Antibody variants against a Porphyromonas flavodoxin-like protein

The starting design is an antibody Fv that sits across a helix and neighbouring loops of its target, a flavodoxin-like fold domain-containing protein from Porphyromonas. All structures and outcomes here are computed predictions, not measurements.

Target: MKTLVVVGHPNLSKSKINRSWVEGLRPYEGEDLRIHILTDVVKADKSFDLASEQALLAQYDRIILQFPLYWYMVPGIMKEWMDTVWAEGWCYGDGGVHMEGKIIEVAVSCGAPDFVFDEKTPGNISLEKYMSFVIGSAGFVRAKAGGVFAFYGAGMPDVDSRIEKNVKDYIDFVTKK

Starting design: VH: QVQLQESGPGLVKPSETLSLTCTVSGFSVSKDVWHWVRQAPGKGLEWLGVIYPGRQTHYNTPFTSRLTISVDTSKNQFSLKLSSVTAADTAVYYCAREVGLVLDHWGQGTLVTVSS VL: EIVLTQSPDFQSVTPKEKVTITCRASQSVWFVLHWYQQKPDQSPKLLIKHADILESGIPSRFSGSGSGTDFTLTINSLEAEDAATYYCQQGVSLTETFGQGTKLEIK

Predicted starting complex, target first:
């Protein structure tokens, strides 16, 4: 199964978690795994080369959207990529078949600790529910909605002690079929 | 309103090919995602595979070498062929439509018996 | 492959009772878990989609809950017509799977 990791961090060099995830995956890049960093391909006017992005997506069976949680959703660069690359006539509408059967998954880092998302506390909304936009999107383009991988508490004092284990778990998540 | 109806021979000999057709009415077969699911007598539901509007297919692992799902747009039908059948393939076969990740419409089912 | 394990396999129930059926996934399926009802000699019928969303036309006595690996179908006041086999189903992986089924019979 060929996996594409699409990285939507607007400033990856300053990211502790998203950069560590990318660095951990580098040794595993090859025929079956590619890392695609949106800041490397976005144009100065904030647009993308649609044909190039679509040709890339078409080669992969599993798409992992990797990003930091901004306002309970994807950062603006990833939103723009989805809004323009996932186009009528390509993934929906007449002739729009190119996302069919692909697995769409999320890898998301959160500043807030995990108890903020624990639904055992009345009024909390789980991270999985915030990521339900993937369920709607996958259904619309006739793809599958896979799962959510997370790093919680990126803003907490103990963050450094948790990175190494989480990166190992992320590698397992990404390299599994 | 979408309606699905399975049809085909009720009896198939061992080692032969089981062939079934699902006739779709109320919607175009070319525009939705179509599944086959089976149920052996007294047993649970077993997913067989799926076909997409772009004609891409995915099959359940035990069936990847024996199963073919295809579409005939001129008849508004999709079909299943299962080769090299044994008595273990005796089941009620259902066709189903997927919308929004769920199987929201099912055919009535057709029993296929594999017996010499 | 994601294995779905239902509990119980079989339950004899009395009308008006609250009935709970569980589905445990071998790995996380997020919220992409659905419940189907199958009455004798009928095809399956969708009851609950995405763990807790009731399908149109399904009585409000049915409800669902859960996420990740642990899911529950509840019938709050059982009616005789609810005697059926109930299946959970996941769609997150390339191979879709069903639970083994839970059969409810009226005492």
């Amino acid at each position: 199964m060929k996996t594409l990791v699409v990285v939507g961090h607007p400033n990856l060099s300053k990211s502790k978690i998203n950069r560590s995830w990318v660095e951990g995956l580098r040794p595993y890049e090859g025929e079956d795994l590619r890392i695609h960093i949106l800041t490397d391909v976005v144009k100065a006017d904030k647009s993308f080369d649609l044909a190039s992005e679509q040709a890339l997506l078409a080669q992969y069976d599993r798409i992992i959207l990797q990003f930091p949680l901004y306002w309970y959703m994807v950062p603006g660069i990833m939103k723009e990529w989805m809004d323009t690359v996932w186009a009528e006539g390509w993934c929906y509408g007449d002739g729009g078949v190119h996302m069919e059967g692909k697995i769409i998954e999320v890898a998301v880092s959160c500043g807030a600790p995990d108890f903020v998302f624990d639904e055992k506390t009345p009024g909390n909304i789980s991270l999985e529910k915030y990521m339900s936009f993937v369920i709607g999107s996958a259904g619309f383009v006739r793809a599958k909605a896979g799962g959510v991988f997370a790093f919680y508490g990126a803003g907490m004092p103990d963050v450094d002690s948790r990175i190494e284990k989480n990166v190992k778990d992320y590698i397992d998540f990404v390299t599994k079929k | 309103q979408v309606q699905l109806q399975e049809s085909g021979p009720g009896l198939v000999k061992p080692s032969e090919t089981l062939s079934l057709t699902c006739t779709v009415s109320g919607f175009s077969v070319s525009k939705d995602v179509w599944h086959w699911v089976r149920q052996a007598p007294g047993k649970g539901l077993e997913w067989l595979g799926v076909i997409y509007p772009g004609r891409q297919t995915h099959y359940n692992t035990p069936f990847t070498s024996r199963l073919t799902i295809s579409v005939d747009t001129s008849k508004n039908q999709f079909s299943l062929k299962l080769s090299s059948v044994t008595a273990a393939d005796t089941a009620v076969y259902y066709c189903a439509r997927e919308v929004g990740l769920v199987l929201d419409h099912w055919g009535q089912g057709t029993l296929v018996t594999v017996s010499s | 492959e994601i294995v779905l394990t239902q509990s119980p396999d079989f339950q004899s129930v009395t009308p008006k009772e609250k009935v709970t059926i569980t589905c445990r996934a071998s790995q996380s399926v997020w919220f992409v878990l659905h419940w189907y009802q199958q009455k004798p000699d009928q095809s399956p019928k969708l009851l609950i989609k995405h763990a807790d969303i009731l399908e149109s036309g399904i009585p409000s006595r049915f409800s669902g809950s859960g996420s990740g690996t642990d899911f529950t179908l509840t019938i709050n006041s059982l009616e005789a017509e609810d005697a059926a086999t109930y299946y959970c189903q996941q769609g997150v992986s390339l191979t879709e799977t069903f639970g083994q089924g839970t059969k409810l019979e009226i005492k």

Binder residues carry H: for the heavy chain or L: for the light chain, and target residues have no prefix. Numbering is sequential along each chain.

In CDR-L1, L:W30 lies among E128, M131, V134 and V148, while L:F31 and L:V32 rest on I135. CDR-L3 runs beside K144, which forms a salt bridge with L:E96. On the heavy chain, CDR-H2 meets E100, G101 and R142, H:V33 leans on R142, and H:L101 covers I135 and G139. Each round mutates the running best, initially this design.

With L:W30F, is binding tightened or loosened? Seemingly neither, in the prediction, so the tryptophan stays. Phenylalanine gives up a hydrogen bond to the E128 backbone but still lies against E128, M131 and V148, and it reaches I135 and G146. An aromatic ring may supply most of what this patch needs.

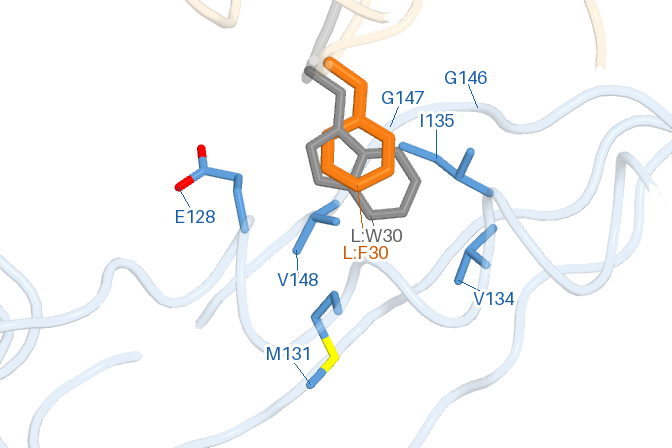
L:W30F, with the old side chain gray, the new one orange, and target residues including E128, M131 and V148 blue. Throughout, dashed lines are the polar contacts of just the one model drawn; the text goes by what most predictions agree on, which may be fewer bonds.

Would you expect H:G100F to destabilise the complex? No, it is predicted to be far more stable, and this becomes the running best. The CDR-H3 glycine only grazes G139, whereas phenylalanine settles against G139 and F140, plausibly covering helix surface left open by the lack of a side chain at G139. A salt bridge also appears between H:E98 and K144, though L:S93 loses its backbone hydrogen bond to that lysine.

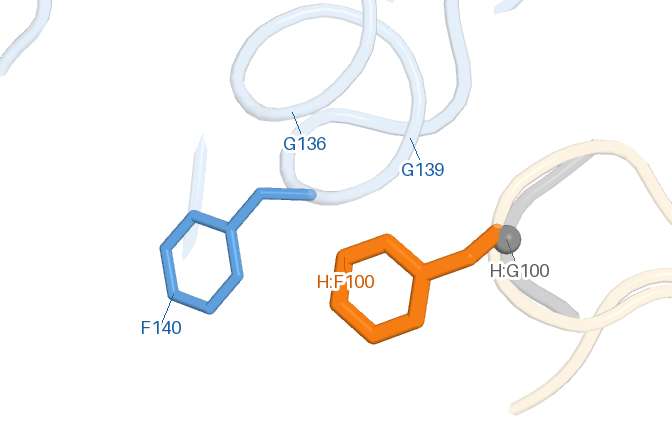
H:G100F with target residues G136, G139 and F140.

Is the L:F31D version a better binder than the running best? No, it is modelled as far poorer and is set aside. The phenylalanine spans E128, K129, S132 and I135 along the helix, while aspartate hardly reaches I135. A short, charged side chain probably cannot replace that broad nonpolar cover.

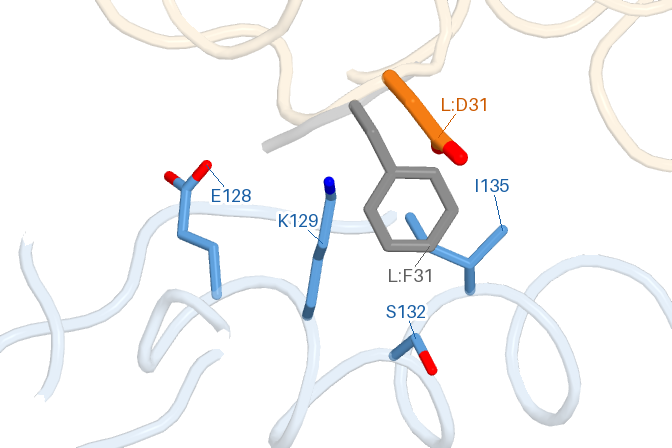
L:F31D with target residues E128, K129, S132 and I135.

Does L:G91S tighten or loosen binding? The prediction is looser binding, so glycine stays. Both residues hydrogen bond to K144 through their backbone, and the contacts do not explain the loss. This part of CDR-L3 may favor a shape that glycine adopts more easily.

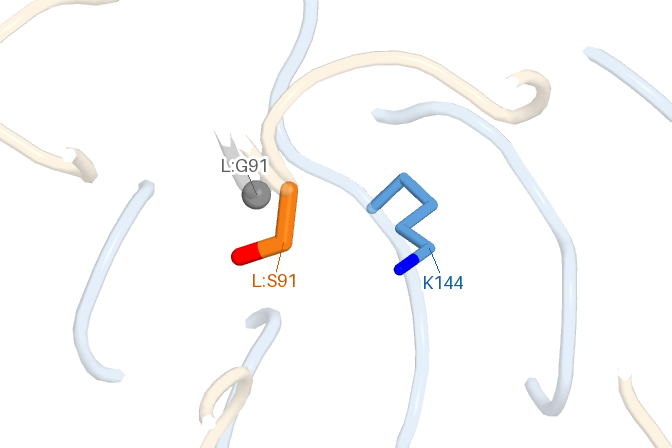
L:G91S with target residue K144.

Should L:V92Y destabilise the complex? Yes, the computed loss is large, and valine is retained. This CDR-L3 valine rests on A145 and pairs with it backbone to backbone. With tyrosine, no reliable binding arrangement emerges, so crowding by the larger ring is only a possible explanation.

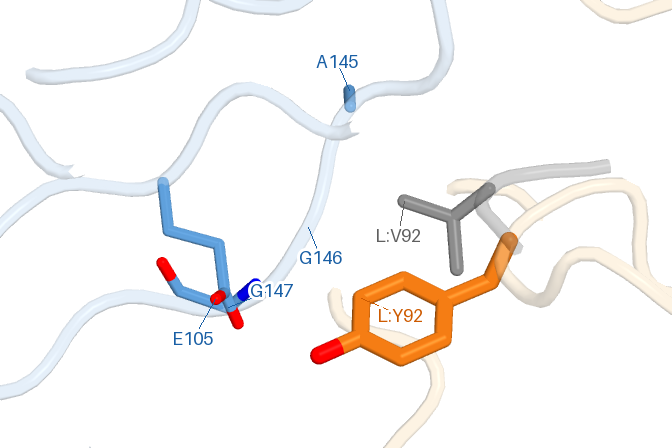
L:V92Y with target residues E105, A145, G146 and G147.

Does H:E98Q make a better binder than the running best? No, it is predicted to be poorer and is dropped. The CDR-H3 glutamate forms a salt bridge with K144, while glutamine finds no lasting partner on the target. Since the two are similar in size, the missing negative charge is the likely cause.

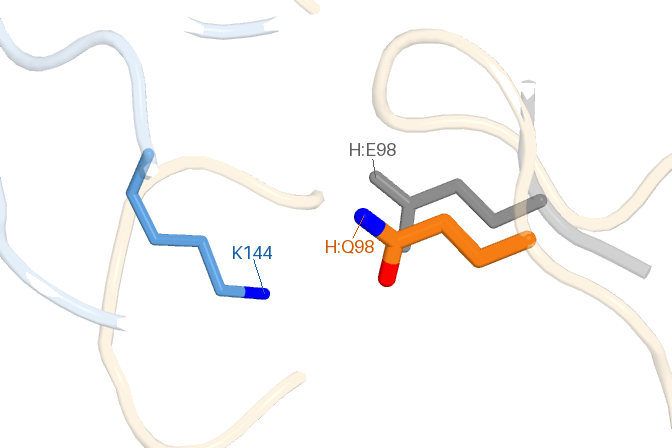
H:E98Q with target residue K144.

With H:V33W, is binding tighter or looser? Much looser, by the look of the prediction, and the running best stands. Valine in CDR-H1 sits against R142, but the tryptophan variant cannot be placed on the target with confidence. Its double ring may need more room than this spot offers.

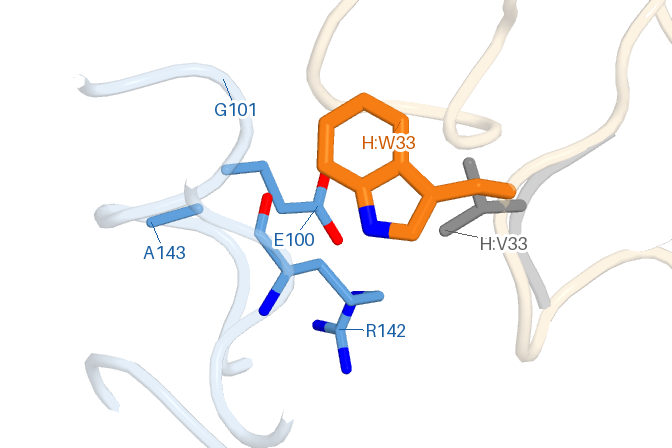
H:V33W laid onto the earlier design's pose, with target residues E100, G101, R142 and A143.

Would you expect H:Q56K to make the complex less stable? No, the modelled complex is stabilised, and the mutation joins H:G100F in the running best. The CDR-H2 glutamine only skims E100 and G101, whereas lysine hydrogen bonds to the E100 backbone. Its longer reach and positive charge probably suit this acidic stretch of loop.

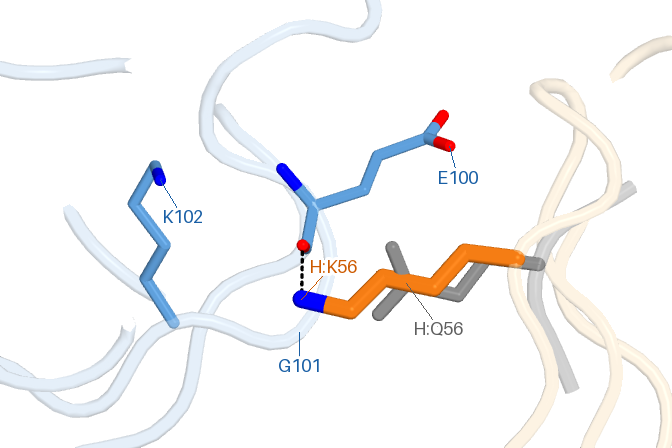
H:Q56K with target residues E100, G101 and K102.

Does the H:G54L version bind better than the running best? No, it is predicted to bind far worse and is discarded. This CDR-H2 glycine hydrogen bonds to E100 through its backbone. The leucine variant's placement is too uncertain to read contacts from, though a bulky nonpolar group may fit badly beside the glutamate.

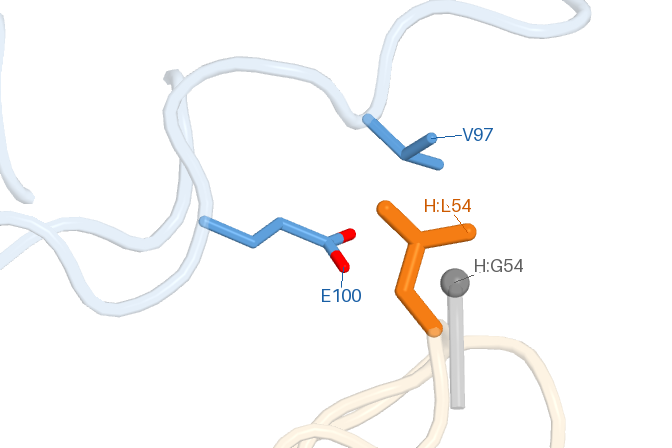
H:G54L with target residues V97 and E100.

With H:G54S, is binding tightened or loosened? Predicted binding tightens greatly, and the mutation enters the running best. Serine keeps the backbone hydrogen bond to E100, adds one from its side chain, and touches V97. A few light-chain contacts disappear, including a hydrogen bond from L:S67 to E119. Set beside leucine, this suggests room for a small side chain that can bond to the glutamate.

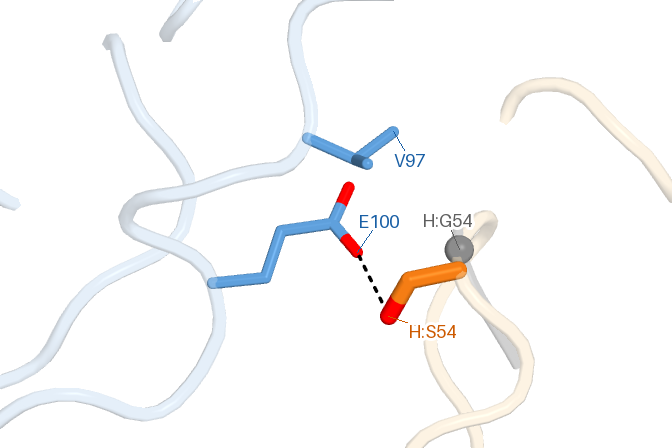
H:G54S with target residues V97 and E100.

Is L:S93G likely to destabilise the complex? Yes, computed stability falls sharply, so serine remains. The CDR-L3 serine only brushes K144 and A145, and glycine actually gains a backbone-to-backbone hydrogen bond with A145. Although L:L94 leaves G101, the contacts do not account for so large a loss. Glycine may make the loop too flexible.

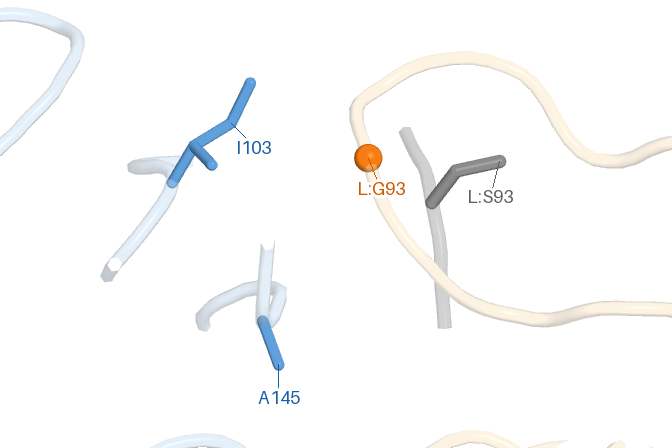
L:S93G with target residues I103 and A145.

Is the L:W30Q version an improvement on the running best? No, it is a far poorer binder in the prediction and is not kept. Glutamine preserves tryptophan's hydrogen bond to the G146 backbone and its contact with E128 and V148, but loses M131, V134 and I135. The backbone bonds from L:G91 to K144 and L:V92 to A145 also go. A polar side chain appears to be a poor substitute on this nonpolar patch.

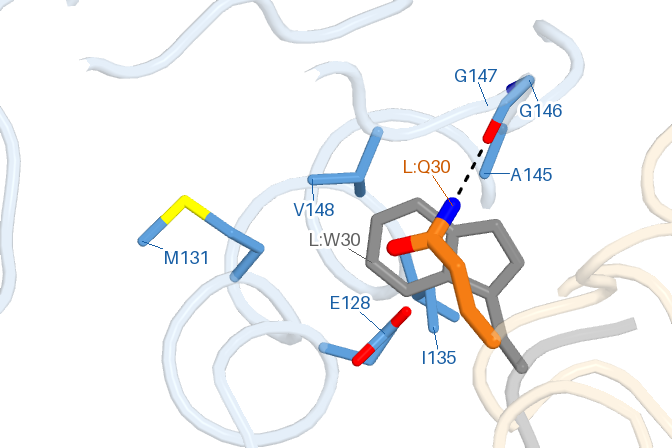
L:W30Q with target residues including E128, M131, I135, G146 and V148.

Does L:S28K tighten binding or loosen it? Modelled binding loosens greatly, and the running best is unchanged. In CDR-L1, serine's hydrogen bond to E128 becomes a salt bridge from lysine. However, L:G91 and L:V92 lose their backbone bonds to the target, so accommodating the longer side chain may cost more than the charge pair returns.

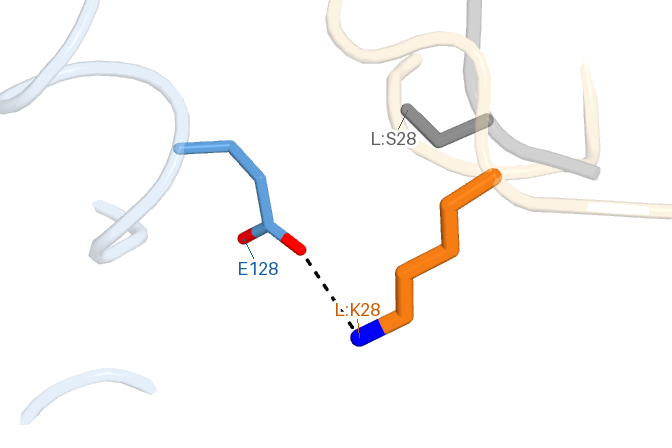
L:S28K with target residue E128.

Would you expect L:W30L to destabilise the complex? Yes, it is predicted to be much less stable, and tryptophan stays. Leucine still touches E128, I135 and V148, but gives up M131, V134 and the hydrogen bond to G146. The same CDR-L3 backbone bonds vanish. Since phenylalanine is tolerated in the starting design, a broad aromatic face seems to matter beyond nonpolar character alone.

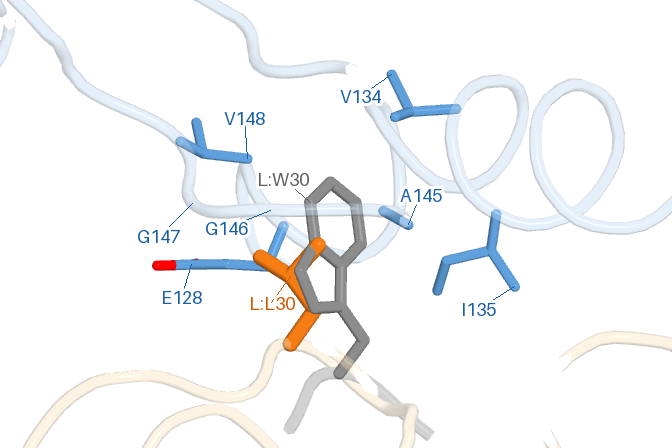
L:W30L with target residues including E128, V134, I135, G146 and V148.

The best design overall is H:G54S+H:Q56K+H:G100F. It is predicted to bind far better than the start, and its interface is modelled with confidence.

Final design: VH: QVQLQESGPGLVKPSETLSLTCTVSGFSVSKDVWHWVRQAPGKGLEWLGVIYPSRKTHYNTPFTSRLTISVDTSKNQFSLKLSSVTAADTAVYYCAREVFLVLDHWGQGTLVTVSS VL: EIVLTQSPDFQSVTPKEKVTITCRASQSVWFVLHWYQQKPDQSPKLLIKHADILESGIPSRFSGSGSGTDFTLTINSLEAEDAATYYCQQGVSLTETFGQGTKLEIK

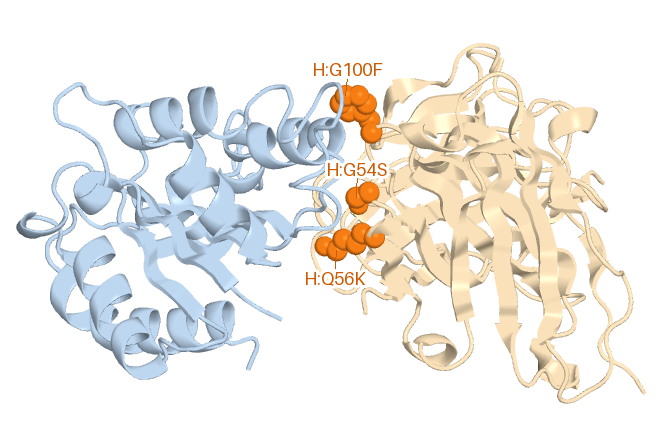
The whole final complex, with the target pale blue, the binder pale orange, and the side chains of H:G54S+H:Q56K+H:G100F as orange spheres.

Along the target's helix, the predictions favor aromatic cover: L:W30 against M131, V134 and nearby V148, L:F31 on I135, and H:F100 over G139. At E100 they favor polar partners, namely a small hydroxyl side chain at H:S54 and a long donor at H:K56. K144 pairs with the acidic H:E98 and L:E96, though only the former is tested here.

The predictions also favor leaving L:G91, L:V92 and L:S93 as they are, with CDR-L3 bonded through its backbone to K144 and A145. They argue against bulky replacements at H:V33, H:S54 and L:V92, against removing the rings of L:W30 and L:F31, and against neutralising H:E98. Serine is preferred to lysine at L:S28, where a new salt bridge comes with the loss of backbone bonds nearby.